A nanobody against a CDI immunity protein domain

The surface that this nanobody covered was built from several helices and neighbouring loops, with hydrophobic side chains lying among polar and acidic ones. It belonged to a CDI immunity protein domain-containing protein from Gammaproteobacteria, and the sequence used may be only one domain of that protein. All structures and binding effects described here were computed, and none was measured.

Target sequence: MKIEDLAFIASKSNNMERDITEYCEQYLCTPPECLNQLTLHVAENYHTGKYSYEFSDEVVNLVFGHMTDDFILDHTVGNTLPEPAFSIYLAFDSGEYQRRSDADTVCPIKKYTDPEIALILEEYKGT

Starting nanobody sequence: EVQLVESGGGTVQPGGSLRLSCEVSGTDFLLNRLGWDRQAPGKQRELVATINALGLTLYADSVKGRFAISRDKDKNTVYLEMNNLKPEDTAVYYCDVEYYDFSTKRLGDSWGQGTQVTVSS

In silico complex, binder last:
């Protein structure tokens, strides 16, 4: 199973726990590491135009739904969530709604999602 | 649920500086995005600056190079340093936080009552 297959499953499913577990067994990684790899893959392909906002947002919304599951939290410390997975989710979430502080013609995706994704990728691609 | 305490507003002359503070308190939450909005008389409320959990910042074009947002994670406090203030910066400034609530497993928002900044000669 490749990371691209996991992204497709996430976009079409309402639960991906088994798929995360299988990916982690295949690549010898932890569930939080899988979520980080998946969301970085989505962010990169969104940034280059290969993935639409809608596809990307569907994937990261399902990922967010799992972030507080026991099989994820068993691999975290304290009151934390996986990063950069959580920040990538928040970047896409910020594009889902119009702000009261913005004019009706403002696109929240262009104003909030796109700059945050670019900044996150700059931080994590250099490592 | 979180509580916010804002401070640092006031009146200054053009070219002056102010520093706004917002202290966030509560239990069982994770601060995701902190920021400042402002609303001038007769204008819509607008985003001024945000800082996310990774420390990445975003500014409105009208304040870039003059304002700086920062956070102190030990105190759960966000700051807005406002330099080279102009009359058009006159507004009520609101602290705005987005957080994750571990008890409800949901995102939440909160904002302060606002603090007045007046720039006049």
């Amino acid at each position: 199973m490749k990371i691209e297959d996991l992204a497709f499953i996430a976009s079409k499913s309402n639960n991906m726990e088994r798929d995360i577990t299988e990916y982690c067994e295949q690549y010898l990684c932890t569930p939080p590491e899988c979520l980080n790899q998946l969301t970085l893959h989505v962010a990169e392909n969104y940034h280059t135009g290969k993935y639409s906002y809608e596809f990307s947002d569907e994937v990261v919304n399902l990922v967010f739904g799992h972030m507080t599951d026991d099989f994820i939290l068993d691999h975290t410390v304290g009151n934390t969530l996986p990063e950069p997975a959580f920040s990538i989710y928040l970047a896409f979430d910020s594009g889902e709604y119009q702000r009261r502080s913005d004019a009706d013609t403002v696109c929240p995706i262009k104003k909030y999602t796109d700059p945050e994704i670019a900044l996150i990728l700059e931080e994590y691609k250099g490592t | 649920e979180v509580q916010l305490v804002e401070s640092g507003g006031g009146t200054v002359q053009p070219g002056g500086s102010l520093r706004l503070s917002c202290e966030v308190s509560g239990t069982d939450f994770l601060l995701n995005r902190l920021g400042w909005d402002r609303q001038a008389p007769g204008k819509q409320r607008e985003l001024v600056a945000t800082i996310n959990a990774l420390g990445l910042t975003l500014y409105a074009d009208s304040v870039k190079g003059r304002f700086a947002i920062s956070r102190d994670k030990d105190k759960n406090t966000v700051y807005l340093e406002m330099n080279n203030l102009k009359p058009e910066d006159t507004a009520v400034y609101y602290c705005d936080v987005e957080y994750y609530d571990f008890s409800t497993k949901r995102l939440g928002d909160s904002w302060g009552q606002g603090t007045q900044v007046t720039v006049s000669s």

Residues are numbered sequentially along each chain, without an antibody numbering scheme. In the starting model, the binder's CDR1 lay against target L81, F86 and L90 and paired a charge with E116. CDR2 covered target E83, S87, L119, I120 and Y124, while CDR3 reached F64, T68, Y89, L90 and the loop from N79 to L81. Each mutant was made from, and compared with, the best design so far, called the template.

The first mutation was K105->M in CDR3, where the binder's lysine rested against target T68. It tended to worsen predicted binding. Methionine still touched T68, so no lost contact explained the result. The position may prefer a polar side chain that is comfortable in water.

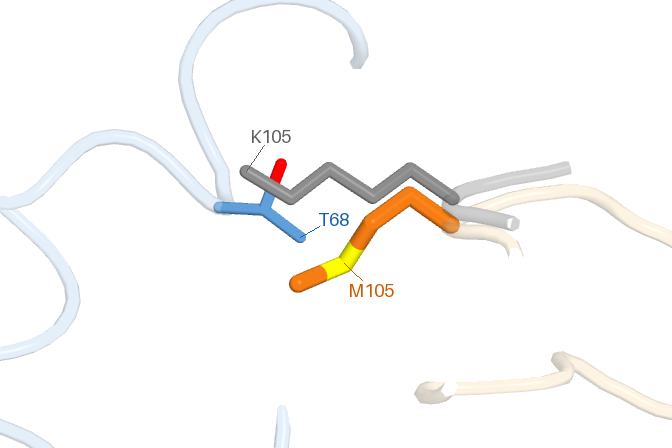
K105->M beside target T68, with the old side chain in gray, the new one in orange and target residues in blue. In every panel, a dashed line is a polar contact in that particular model; the text goes by what most predictions agree on, which may be fewer bonds.

The mutation F102->L replaced a CDR3 ring that lay against target N79, T80 and L81. When it was made, predicted binding fell sharply. The mutant could not be placed reliably on the target. Leucine is hydrophobic too, but it probably lacked the broad, flat face needed to cover this loop.

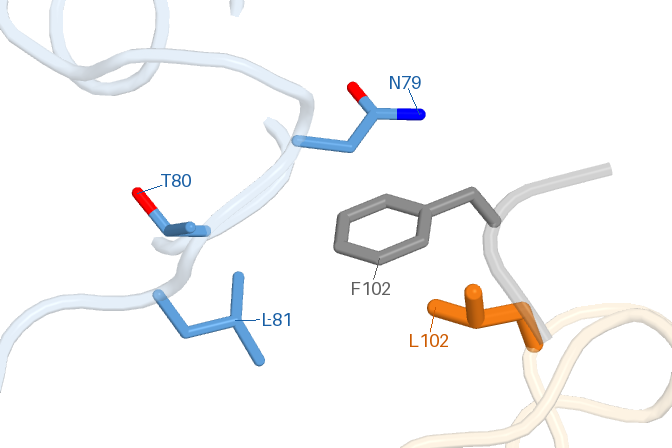
F102->L with target N79, T80 and L81.

In CDR1, R33->Q removed an arginine that formed a salt bridge with target E116. Predicted binding afterwards was weaker, and the model settled on no dependable arrangement of the two proteins. Loss of a positive charge facing an acidic target was a plausible cause.

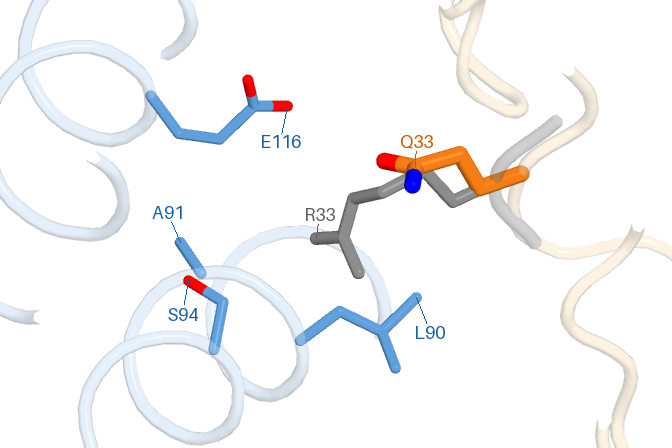
R33->Q with target L90, A91, S94 and E116.

K105->Q returned to the binder lysine beside target T68. Modelled in complex, this mutant seemed about equal to the template as a binder. Glutamine made no lasting contact with the target, and binder L30 lost touch with target F86. Taken with the methionine result, this suggested that polarity mattered more at position 105 than touching T68 did.

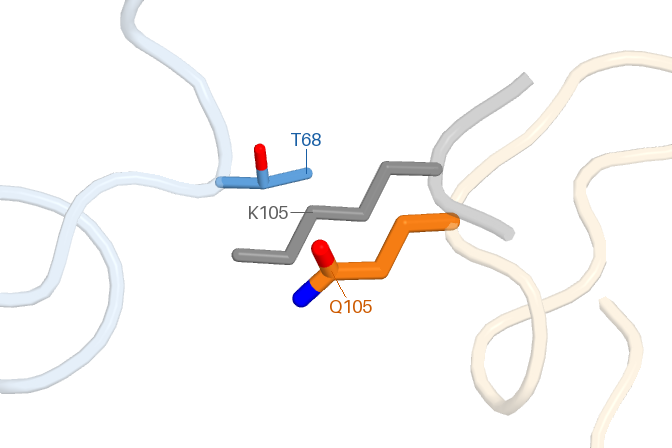
K105->Q with target T68.

L58->V shortened a CDR2 leucine that had no consistent contact with the target. The predicted verdict was a severely impaired binder, for which no reliable complex emerged. The contacts did not explain so large an effect, although valine, which branches close to the backbone, may have fitted poorly here.

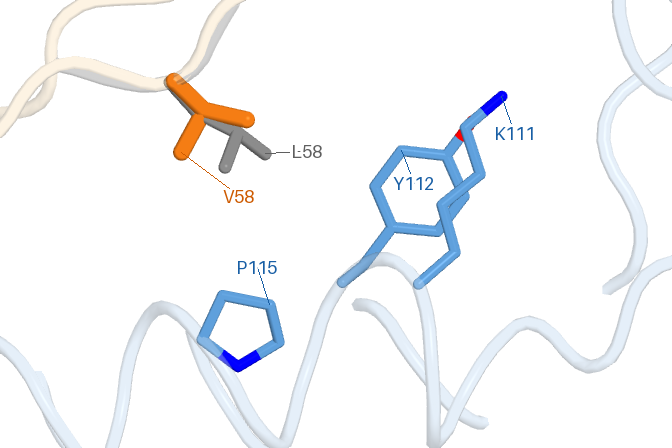
L58->V, laid onto the template's pose, with target K111, Y112 and P115.

L30->Y changed a CDR1 leucine that sat against target L81 and F86. This mutation improved predicted binding, and the mutant became the template. Tyrosine kept both contacts, reached T80 and E83, and formed a hydrogen bond with E83. Elsewhere, binder E98 no longer lay close to the like charge of target D93. A ring bearing a hydroxyl seemed well suited to a spot where hydrophobic side chains adjoined a carboxylate.

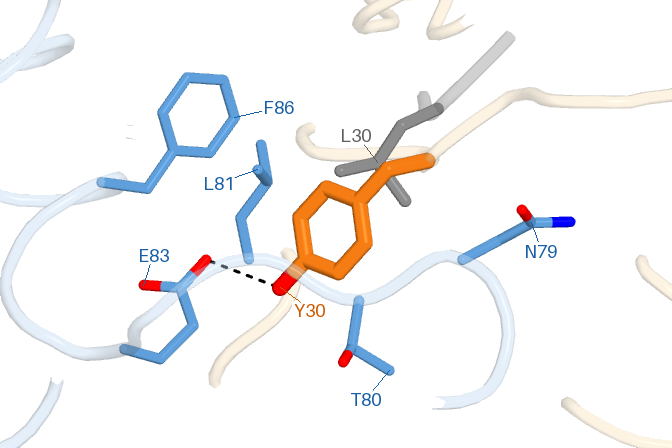
L30->Y with target N79, T80, L81, E83 and F86.

The next mutant combined L58->Q, Y100->L and L107->I. In the current template, binder L58 touched target L119, Y100 lay against F64, T68 and L81 with a hydrogen bond to T68, and L107 touched F64, F86 and L90. With these mutations, predicted binding went up, and all three were carried forward.

Q58 formed a hydrogen bond with target E116. L100 gave up the bond to T68 but kept the packing and added F86, while I107 retained F64 and F86 and lost L90. Binder L54 also gained contact with target P84, and K105 with T68. An amide suits an acidic neighbour and aliphatic side chains suit a hydrophobic patch, but this mutant alone could not show which mutation helped.

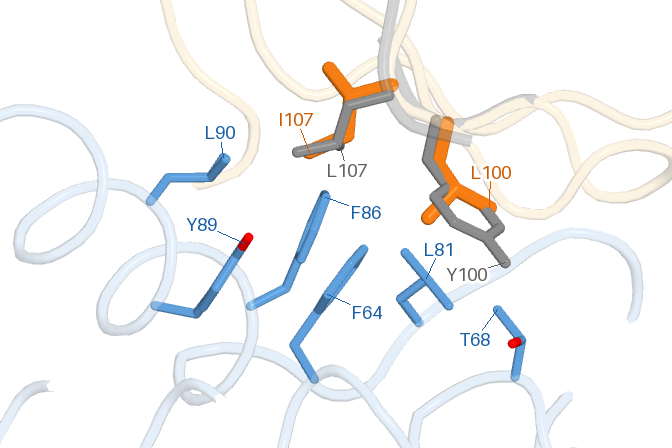
Y100->L and L107->I with target F64, T68, L81, F86, Y89 and L90.

L54->N altered a CDR2 leucine nestled among target E83, P84, S87, I120 and Y124. Binding after this mutation was predicted to be much weaker, and the mutant found no trustworthy position on the target. Asparagine is close to leucine in size, so the likely fault was a polar amide in a place that favoured hydrocarbon.

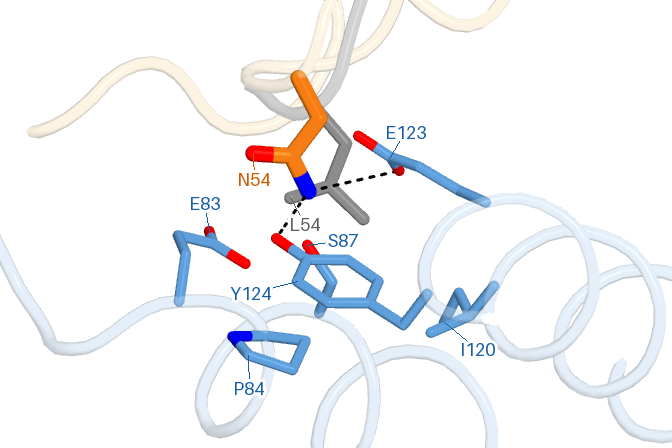
L54->N with target E83, P84, S87, I120, E123 and Y124.

E98->I replaced a CDR3 glutamate that only grazed target L90. In the modelled complex the mutant appeared to be a stronger binder, and it became the template. Isoleucine packed against L90, binder N32 gained hydrogen bonds to target E83 and S87, and I107 reached Y89. Exchanging a negative charge for a hydrophobic group beside L90 probably let the neighbouring residues settle more closely.

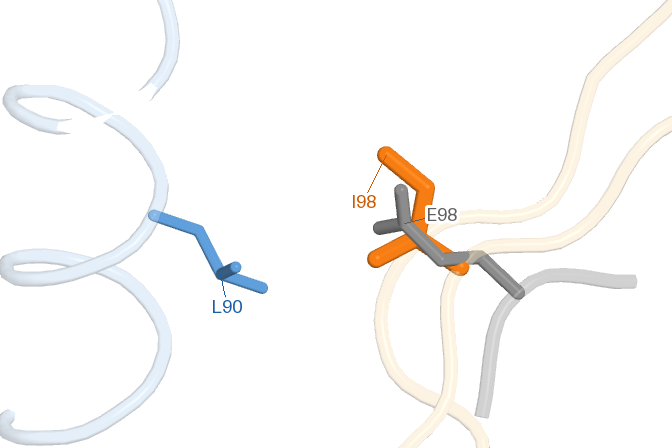
E98->I with target L90.

K105->R exchanged the binder lysine touching target T68 for another positive residue. The predicted verdict was a roughly equivalent binder, so lysine was retained. Arginine also touched T68, and the result fitted the idea that this position accepted various polar side chains.

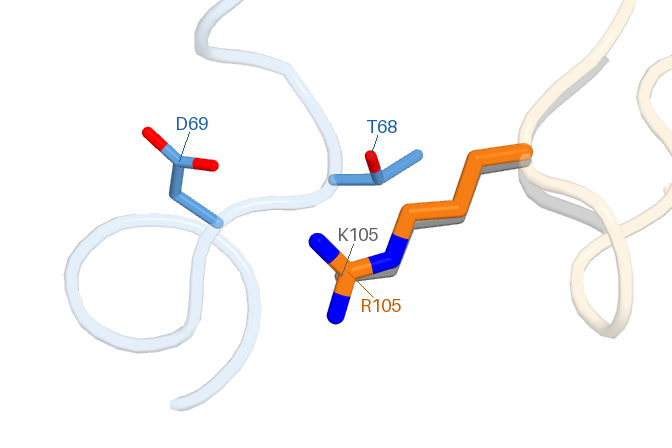
K105->R with target T68 and D69.

L34->M changed a CDR1 leucine that made no regular contact with the target. It tended to improve predicted binding and was kept in the template. Methionine made no regular contact either, so the interface offered no explanation. An indirect effect on the nanobody's own packing was possible.

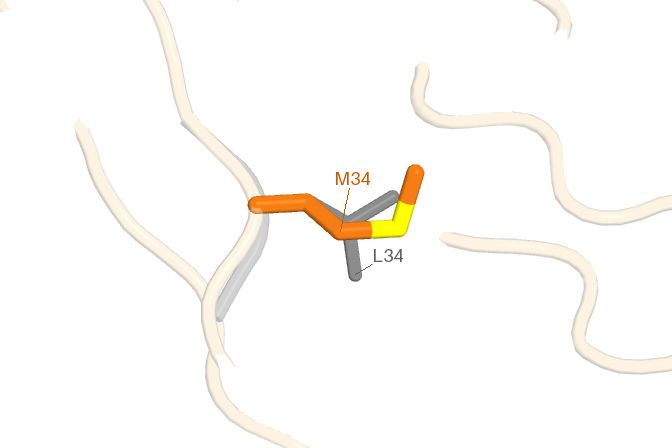
L34->M, with no target residue near enough to be drawn.

Another mutant combined A53->Y and L56->Y in CDR2 with F102->Y in CDR3. Binder A53 had touched target E83, L56 had lain against L119, I120 and E123, and F102 against T68, L73, N79, T80 and L81. With the three tyrosines in place, predicted binding dropped steeply.

Y53 added packing and a hydrogen bond with target Y124, but Y56 kept only E123. Y102 lost T80 and traded its packing against N79 for a hydrogen bond to that residue's backbone. Binder N52 switched its hydrogen bond from target E116 to E123, L54 lost P84 and S87, and I107 gained L90. The bulkier rings may have displaced CDR2 at a cost that new hydrogen bonds could not repay, although no single mutation could be blamed.

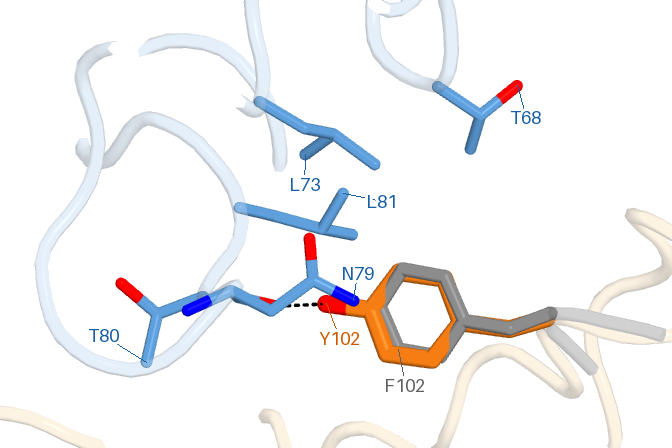
F102->Y with target T68, L73, N79, T80 and L81.

Q58->R, I98->V and I107->R were also made together. Binder Q58 had hydrogen-bonded to target E116 and touched L119, I98 had touched L90, and I107 had lain against F64, F86 and Y89. Predicted binding afterwards was far weaker, and no credible complex was obtained. A charged arginine among the aromatic residues facing position 107 was a reasonable suspect, but its effect could not be separated from the other two.

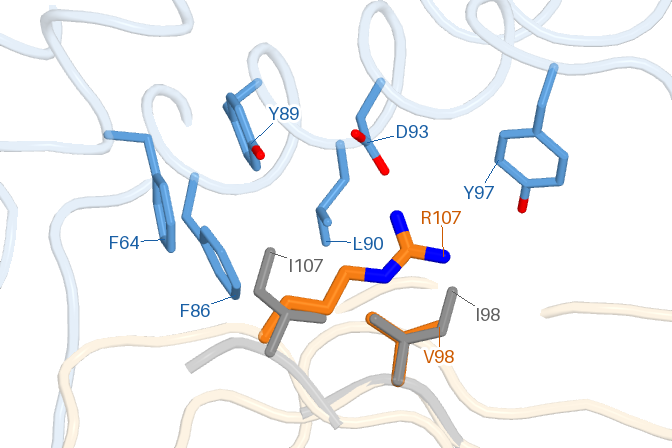
I107->R and I98->V, laid onto the template's pose, with target F64, F86, Y89, L90, D93 and Y97.

R33->L replaced the CDR1 arginine, which in this template merely brushed target L90 and no longer showed its salt bridge. The modelled mutant seemed a weaker binder. Leucine made no persistent contact with the target. Since both neutral replacements had fared worse, the arginine may have contributed a longer-range attraction to the acidic surface.

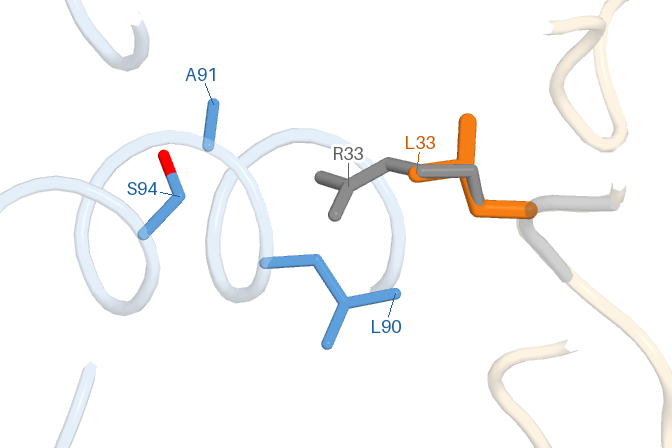
R33->L with target L90, A91 and S94.

Y30->N removed the binder ring that spanned target N79, T80, L81, E83 and F86 and hydrogen-bonded to E83. The predicted verdict was an impaired binder. Asparagine bonded to the backbone of N79 and touched L81, but lost the other contacts. Like the original leucine, it was probably too short to bridge the whole patch.

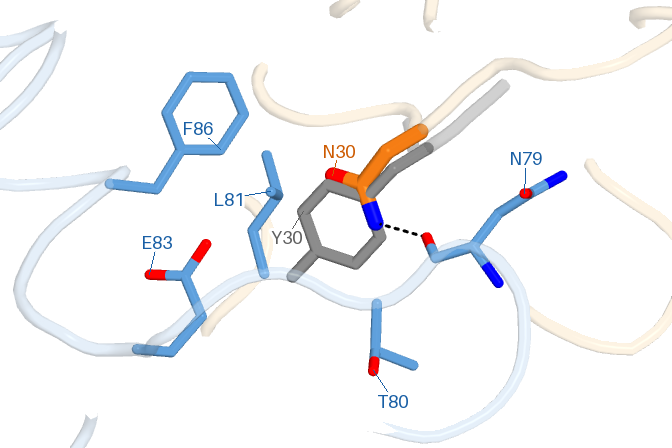
Y30->N with target N79, T80, L81, E83 and F86.

L100->Y restored the starting residue where the binder's leucine touched target F64, T68 and L81. This reversal worsened predicted binding. Tyrosine kept those contacts and added F86, but its earlier hydrogen bond to T68 did not return, and binder K105 lost contact with T68. The comparison isolated one mutation of the earlier trio and favoured leucine in this template, perhaps because the smaller side chain fitted more easily.

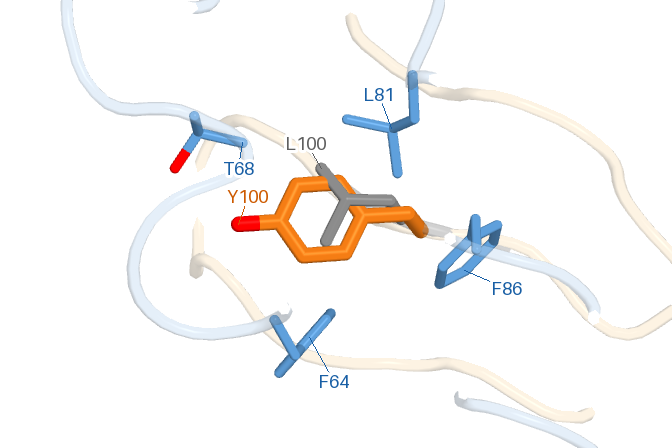
L100->Y with target F64, T68, L81 and F86.

L54->F enlarged the CDR2 leucine lying among target E83, P84, S87, I120 and Y124. When this mutation was made, predicted binding went down. Phenylalanine kept all of these neighbours except I120, which binder L56 also lost, while I107 gained target L90. The loss was milder than with asparagine, suggesting that the site needed a hydrophobic residue and accommodated leucine's shape better than a ring.

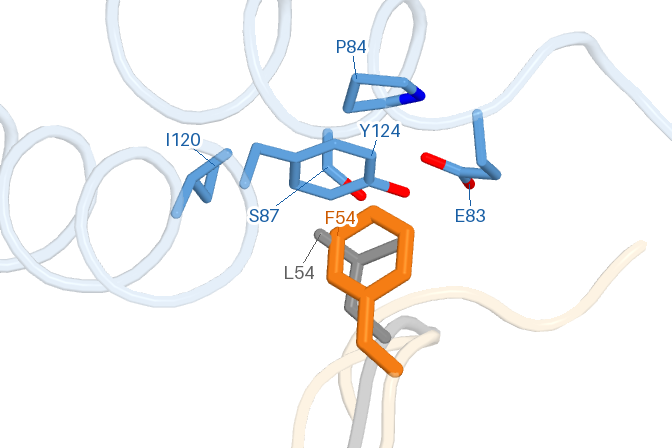
L54->F with target E83, P84, S87, I120 and Y124.

The best design overall was therefore the template carrying L30->Y, L34->M, L58->Q, E98->I, Y100->L and L107->I. It was predicted to bind far better than the starting nanobody, and its interface was modelled with confidence.

Final nanobody sequence: EVQLVESGGGTVQPGGSLRLSCEVSGTDFYLNRMGWDRQAPGKQRELVATINALGLTQYADSVKGRFAISRDKDKNTVYLEMNNLKPEDTAVYYCDVIYLDFSTKRIGDSWGQGTQVTVSS

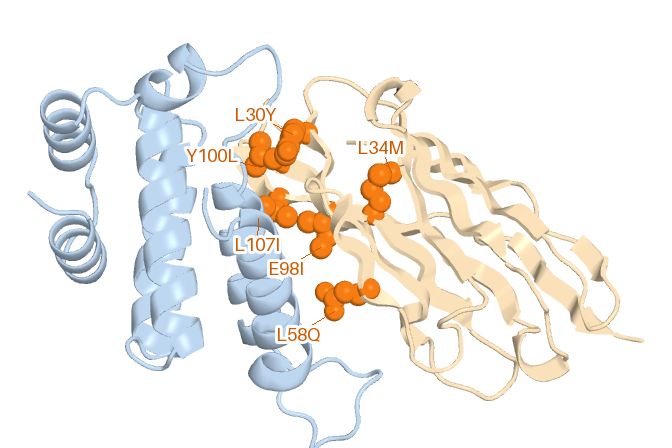
The whole final complex, with the target in pale blue, the binder in pale orange and the side chains that differ from the start as orange spheres.

For this target, the predictions favoured a hydrophobic centre with well-placed polar partners around it. Aromatic rings suited the target loop from N79 to L81, with binder F102 covering it and Y30 extending to F86 and bonding to E83. Aliphatic residues were preferred at binder position 54 between target P84, I120 and Y124, at 98 beside L90, and at 100 against F64 and L81. Binder L56 and I107 completed the hydrophobic cover, while N32 bonded to target E83 and S87, and N52 and Q58 to E116, although the separate worth of these residues was not established. The models also favoured arginine at binder position 33, a polar residue at 105 and, for reasons the contacts did not reveal, methionine at 34.

The predictions argued against smaller side chains at binder positions 30 and 102, a polar or aromatic residue at 54, a ring at 100, an acid at 98, a neutral residue at 33, valine at 58 and methionine at 105. Extra tyrosines in CDR2 and arginine at 58 or 107 also called for caution, although they were tested only in combinations.